Designing a minibinder against a DUF6265 domain

The surface covered by the binder was mostly a set of strands, with hydrophobic side chains lying among polar and charged ones and loops around the edges. It belonged to a DUF6265 domain-containing protein from Microbulbifer sp. GL-2. All structures and binding outcomes described here were computed, not measured.

Target sequence: MSDLGWLEGNWYFETDKLKVIEHWERISPKTLEGNGLTKSTRSGDIISSETLRLVEMSGEIFYVAKVKSNDFPVPFKLVQCSSRHAGFENVNHDFPKKLIYQLVDANHIDVFVSGEKEKEFTMKYTRMNDI

Starting binder: QEERSLREFFFRNRYILRFVFAEYDEDDGFDEDDDDVSEVFREIYEFLSPAYNEFSKHEDELTEEEKRLLRFLKEILEILERLLRRRRQ

The predicted pose of the binder on its target:
Amino acid sequence: MSDLGWLEGNWYFETDKLKVIEHWERISPKTLEGNGLTKSTRSGDIISSETLRLVEMSGEIFYVAKVKSNDFPVPFKLVQCSSRHAGFENVNHDFPKKLIYQLVDANHIDVFVSGEKEKEFTMKYTRMNDI
Amino acid sequence: QEERSLREFFFRNRYILRFVFAEYDEDDGFDEDDDDVSEVFREIYEFLSPAYNEFSKHEDELTEEEKRLLRFLKEILEILERLLRRRRQ
Repeated sequence: MSDLGWLEGNWYFETDKLKVIEHWERISPKTLEGNGLTKSTRSGDIISSETLRLVEMSGEIFYVAKVKSNDFPVPFKLVQCSSRHAGFENVNHDFPKKLIYQLVDANHIDVFVSGEKEKEFTMKYTRMNDI
Repeated sequence: QEERSLREFFFRNRYILRFVFAEYDEDDGFDEDDDDVSEVFREIYEFLSPAYNEFSKHEDELTEEEKRLLRFLKEILEILERLLRRRRQ
């Protein structure tokens, strides 16, 4: 099947105001699990923190993020996959509708984030050496 | 399931916040070749401003951590207000 193992590791994206950290690890043959963290760059305050999963169910792969069990997560279905590319979509979500992970090299992943009405940007992740 | 919190608001809208700060350049202003980006910033402002006002009504009931989140939301609105003022002029 598609092997998304290249996502494993610790990744960060930083602007003047925000730092985003994304961690992934394989916990079973069909599941990668991780954490997403958004921090204020200047104060270090945690703005958001979520559990992440890539889970294979009935031959399909889903990207899922959640904070609490009392909300339904908004899953994104894997719709494009290659050795360096993973595209996730939920067309019913307002923003984002698409998350496209592109492996640039061993230490860099670009995540293209898009919706409608020209809402789009790229998170240029760099691999972290420690967690 | 009726409770809403600042943390839940920031989680649900984390990509909107990332979009604003990915497009914002503190030193150079912004890269603007497309008037549609200006309209997207206006839509985001109109979405965030009422939420800020609603959370602000109960500021005395917030924890110190929640007050920091509210201040961060205010900072975002101030950035958007500056961007939108420049484009009108």

The binder had 89 residues and met the target mainly through its first helix, with smaller contributions from the second and third. Each mutant was compared with the parent sequence, meaning the best design up to that point.

Taken as a pair, R14D+E26D appeared in the prediction to disfavor binding strongly. Binder R14, on the first helix, had formed a salt bridge with target E50. Aspartate made a hydrogen bond to target T38 but placed a negative charge beside E50, probably turning attraction into repulsion. Binder position 26, in a loop, made no lasting contact either way.

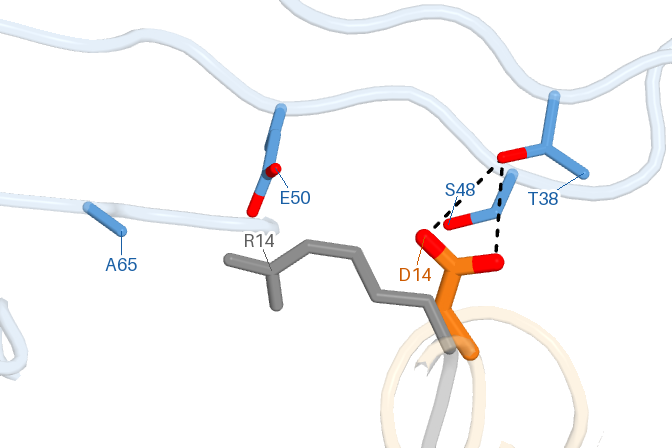
R14D near target T38, S48 and E50, with the old side chain gray, the new one orange and target residues blue. These views use one predicted model apiece and draw its polar contacts as dashes; the text counts only contacts that most of the models share.

Bearing R18H+D34N, the binder was predicted to bind much less strongly, and it could not be placed reliably on the target. Binder R18, on the first helix, had lain against target L18, V20 and F121, hydrogen-bonded to T38 and paired with E50. Histidine is shorter and usually uncharged, which likely mattered more than removing the charge of binder loop residue D34 near target E118.

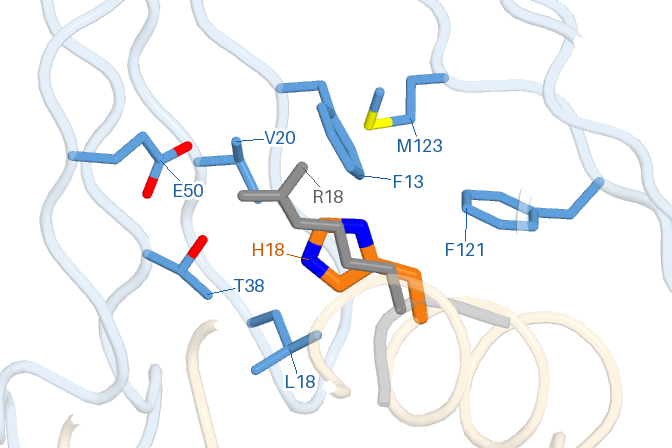
R18H with target L18, V20, T38, E50 and F121.

The predicted binding call for D35E+E43D was a loss. Both swaps were in the second helix, where binder position 35 stayed clear of the target and position 43 kept its salt bridge to target K117. The contacts did not explain the result.

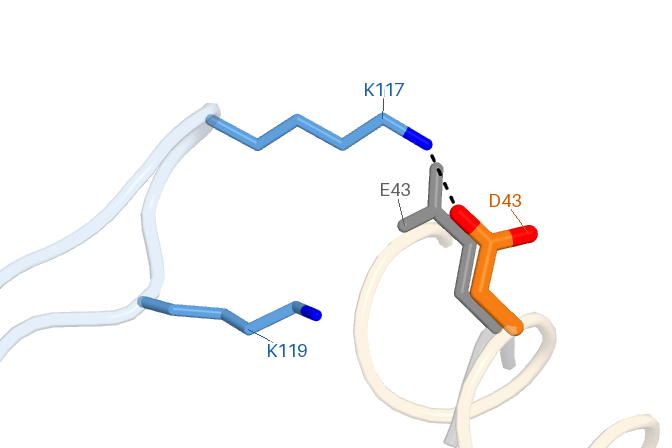
E43D beside target K117 and K119.

With Y15H+E43L in place, modelled binding was weaker than for the parent sequence. Binder Y15, on the first helix, had rested on a hydrophobic patch of target F95, P96, L99 and V113. The binder now shifted, and histidine hydrogen-bonded to target Y101 and Y125, while the new leucine touched F95 in place of the salt bridge to K117. Either swap could have driven the move.

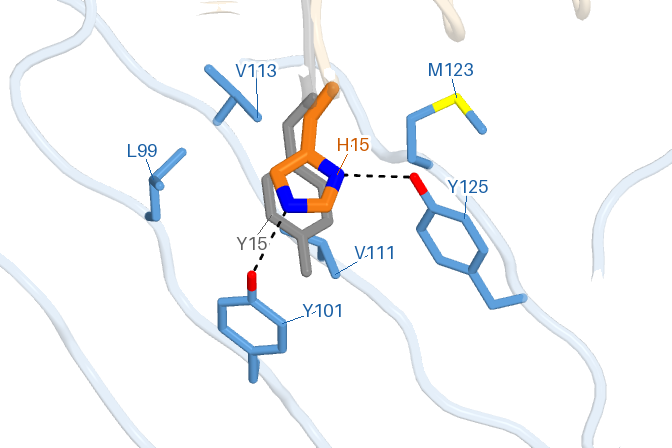
Y15H among target L99, Y101, V111 and Y125, with the old binder laid onto the new pose.

Once Q1I+Y15H was made, the binder was expected to grip far more loosely, and no dependable binding arrangement emerged. Binder Q1, at the tip of the chain, had made no lasting contact. Suspicion therefore fell on histidine, whose smaller, more polar ring may cover the hydrophobic patch poorly.

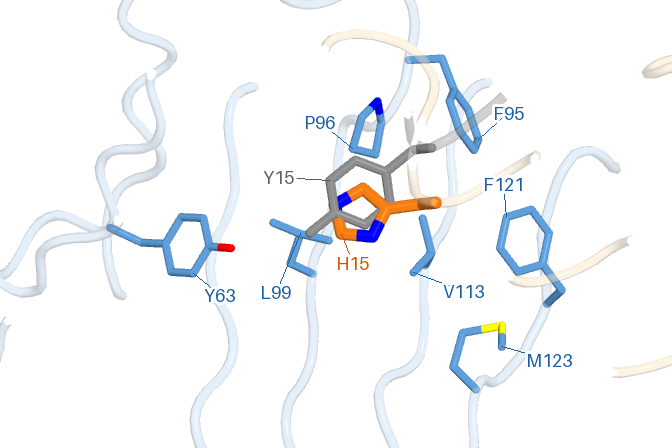
Y15H with target F95, P96, L99 and V113.

The change Y15R+F72E left the computed hold much looser, again without a trustworthy placement. Binder F72, on the third helix, had packed against target L18, S40 and I47. Both swaps put a charge where an aromatic ring had covered largely nonpolar surface, so either could have been costly.

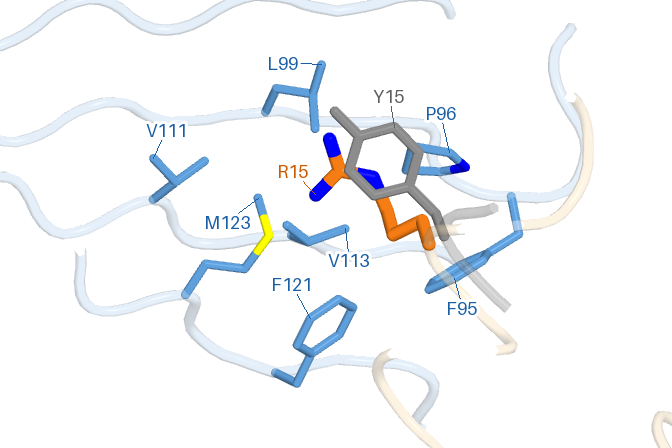
Y15R near target F95, P96, L99 and V113, with the mutant laid onto the earlier design's pose.

Taken together, Q1D+F19R appeared to weigh heavily against predicted binding, and the binder's position became uncertain. Binder F19, on the first helix, had lain against target F95, K119, E120 and F121. Arginine gave up that ring and would bring a positive charge near K119, a likelier cause than the swap at the binder's free end.

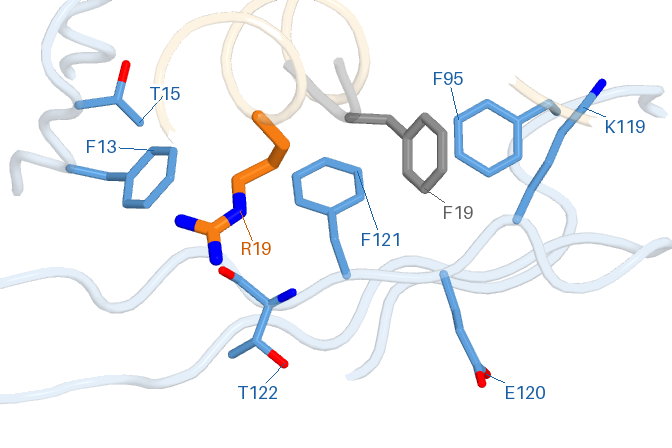
F19R near target F95, K119, E120 and F121, with the mutant laid onto the earlier design's pose.

Bearing F11D+F19Y, the binder was predicted to bind more strongly, and this mutant became the parent sequence. Binder F11, on the first helix, had touched target E50, A65, K66 and V67. Aspartate instead lay against target S48 and V67 and hydrogen-bonded to the backbone of S49, suggesting that this spot suited a small polar group. Tyrosine kept a ring against target K119, E120 and F121, though it lost F95.

Elsewhere, binder R7 gained hydrogen bonds to the backbone of target I46 and I47, binder Y15 reached target F121, and binder E43 lost its bridge to target K117. Neither swap was tested alone, so the credit belonged to the pair.

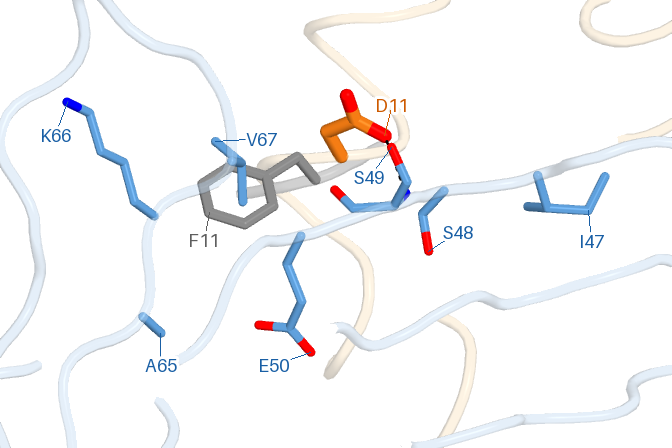
F11D beside target S48, S49, E50 and V67.

The computed call for Y15L+E26Q was a large loss, with no reliable placement of the binder. Binder E26 had merely sat near the like charge of target D16, whereas binder Y15 had spread across the hydrophobic patch. Leucine is nonpolar but lacks a broad, flat ring, so hydrophobicity alone seemed insufficient there.

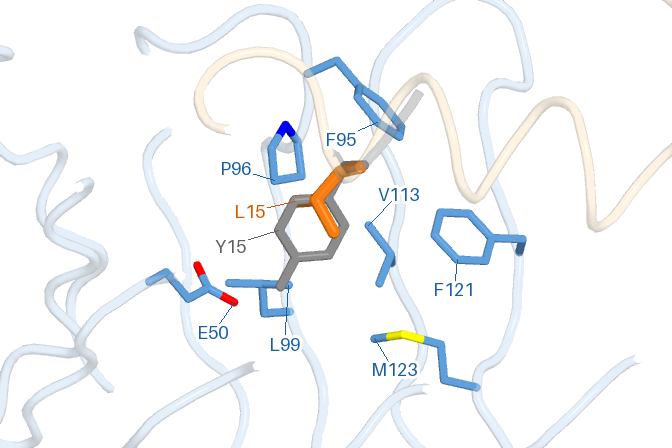
Y15L with target F95, P96, L99, V113 and F121.

With L17I+A22V in place, predicted binding was stronger, and both first-helix swaps passed into the parent sequence. Binder position 17 only grazed target L18 and I47, before and after. Valine at binder position 22 met target F13 and F121 as alanine had, and binder Y15 now also reached target M123. The extra bulk of valine may have filled the space better, although its effect was not isolated.

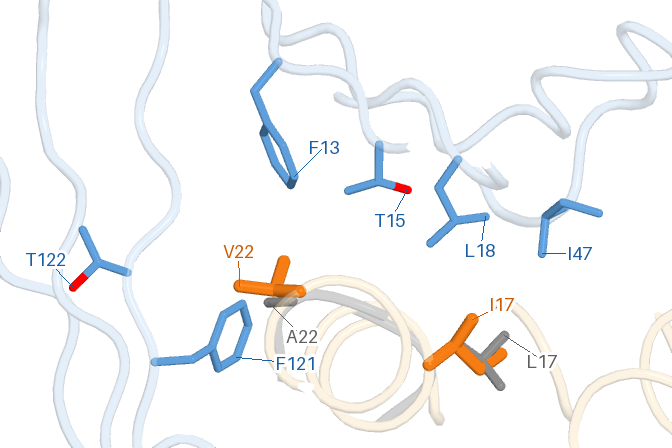
A22V and L17I with target F13, L18, I47 and F121.

Once I16S+D36E was made, the binder was expected to grip about as tightly as the parent sequence, which was kept. On the first helix, binder I16 had packed against target F95, which serine only brushed, so that contact seemed dispensable. On the second, binder position 36 remained an acid against the similarly charged target E118.

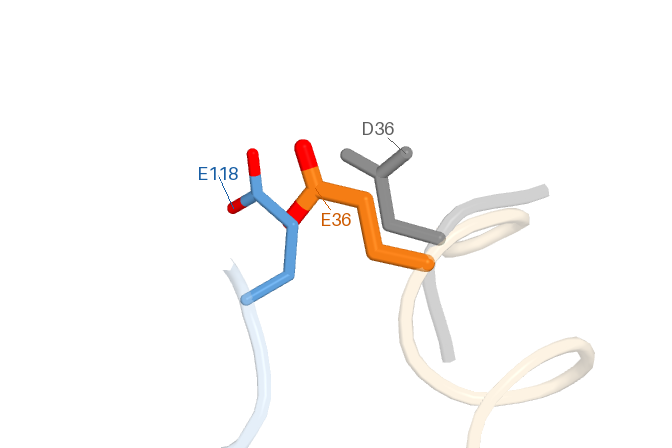
D36E next to target E118.

The change Y15F+F72I made the modelled hold neither tighter nor looser, and it was not adopted. Phenylalanine covered the same patch as tyrosine except for target M123. Isoleucine at binder position 72 gave up packing against target L18 and I47 for light contact with D45 and I47. A ring there seemed optional, at least with a nonpolar replacement.

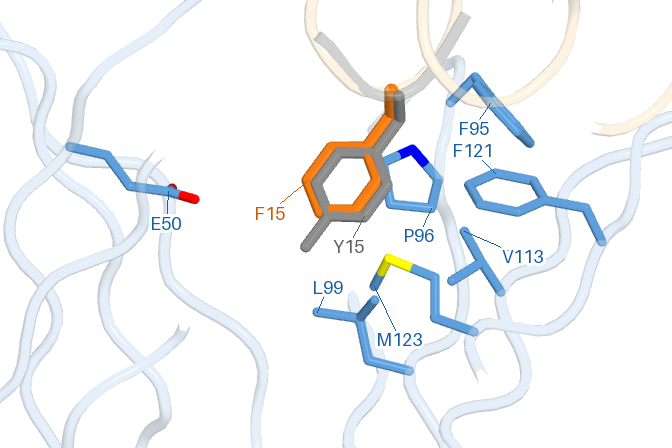
Y15F with target F95, P96, L99, V113, F121 and M123.

As a pair, E8Q+Y15F appeared binding-neutral in the prediction, and the parent sequence stayed. Binder position 8, on the first helix, traded a glancing contact with target S69 for equally light ones with N70 and D71. Phenylalanine again covered target F95, P96, L99 and V113, this time keeping M123 and losing F121.

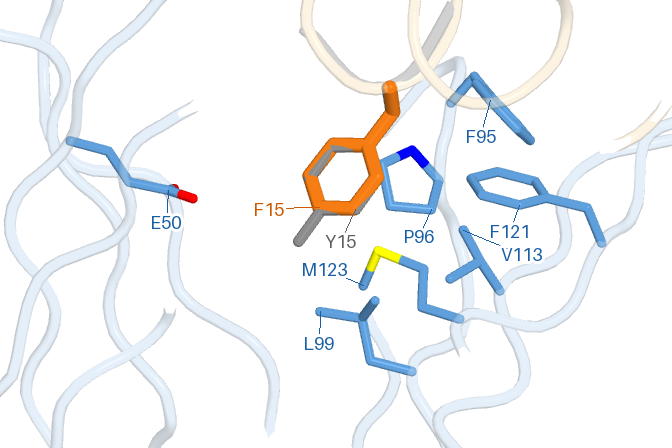
Y15F among target F95, L99, V113, F121 and M123.

Bearing Y15F+D33G, the binder was predicted to bind with essentially unchanged strength, so neither swap was kept. Binder loop position 33 had no lasting contact as either residue, and phenylalanine sat on the patch as in the previous mutant. The repeated result suggested that the ring at binder position 15 mattered and its hydroxyl did not.

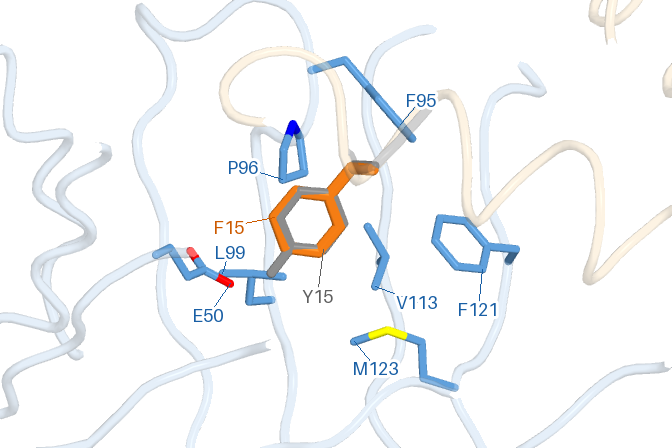
Y15F alongside target P96, L99, V113 and M123.

The predicted call for R18W+D25N was a large loss. Tryptophan kept the packing against target V20 and F121 and the hydrogen bond to T38, but could not form arginine's salt bridge to E50. It also took up contact with target M123, while binder Y15 lost both F121 and M123. Binder N25, in a loop, newly touched target T15. Since histidine at binder position 18 had also fared badly, a long, positively charged side chain was probably what that site needed.

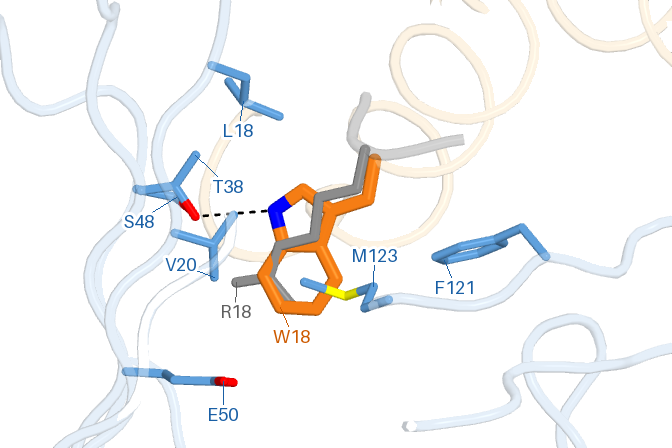
R18W with target V20, T38, E50, F121 and M123.

With D25E+L62F in place, computed binding was about the same as for the parent sequence, which was retained. Glutamate at binder position 25 reached target T15 but also approached the negative D16, effects that may have offset each other. Binder position 62, in another loop, stayed away from the target.

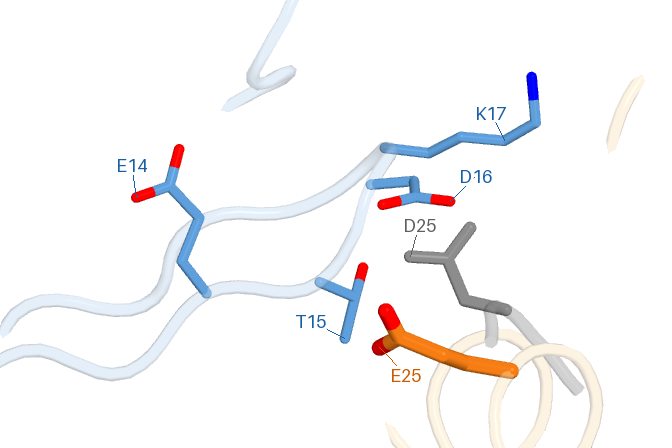
D25E near target T15 and D16.

The best design overall carried F11D+L17I+F19Y+A22V. It was predicted to bind far better than the starting binder, and its interface was modelled with confidence.

Final binder: QEERSLREFFDRNRYIIRYVFVEYDEDDGFDEDDDDVSEVFREIYEFLSPAYNEFSKHEDELTEEEKRLLRFLKEILEILERLLRRRRQ

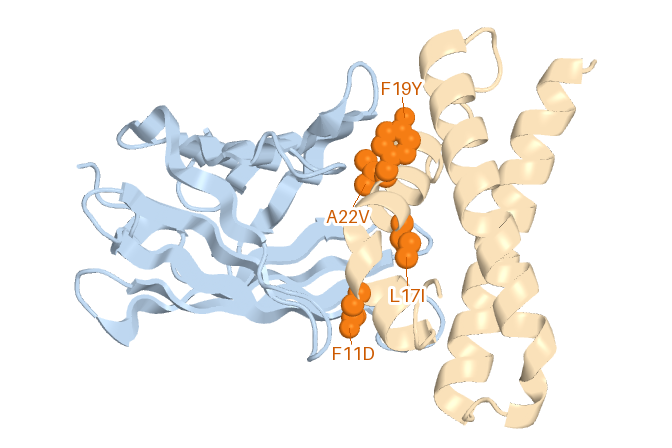
The whole final complex, with the target pale blue, the binder pale orange and side chains that differ from the start as orange spheres.

The predictions favored an interface carried by the binder's first helix, with tyrosine or phenylalanine at position 15 over target F95, P96, L99 and V113. They favored arginine at binder positions 14 and 18, both pairing with target E50. Aspartate at binder position 11, by the backbone of target S49, was favored together with tyrosine at 19 against target F121. So was valine at binder position 22, against target F13 and F121, together with isoleucine at 17.

Binder positions 8, 16, 33, 36 and 62 looked tolerant of the swaps tried, and 72 accepted isoleucine. Because every mutant carried paired swaps, the cautions were also inferences. The predictions argued against an acid at binder position 14, histidine or tryptophan at 18, arginine at 19, and histidine, arginine or leucine at 15.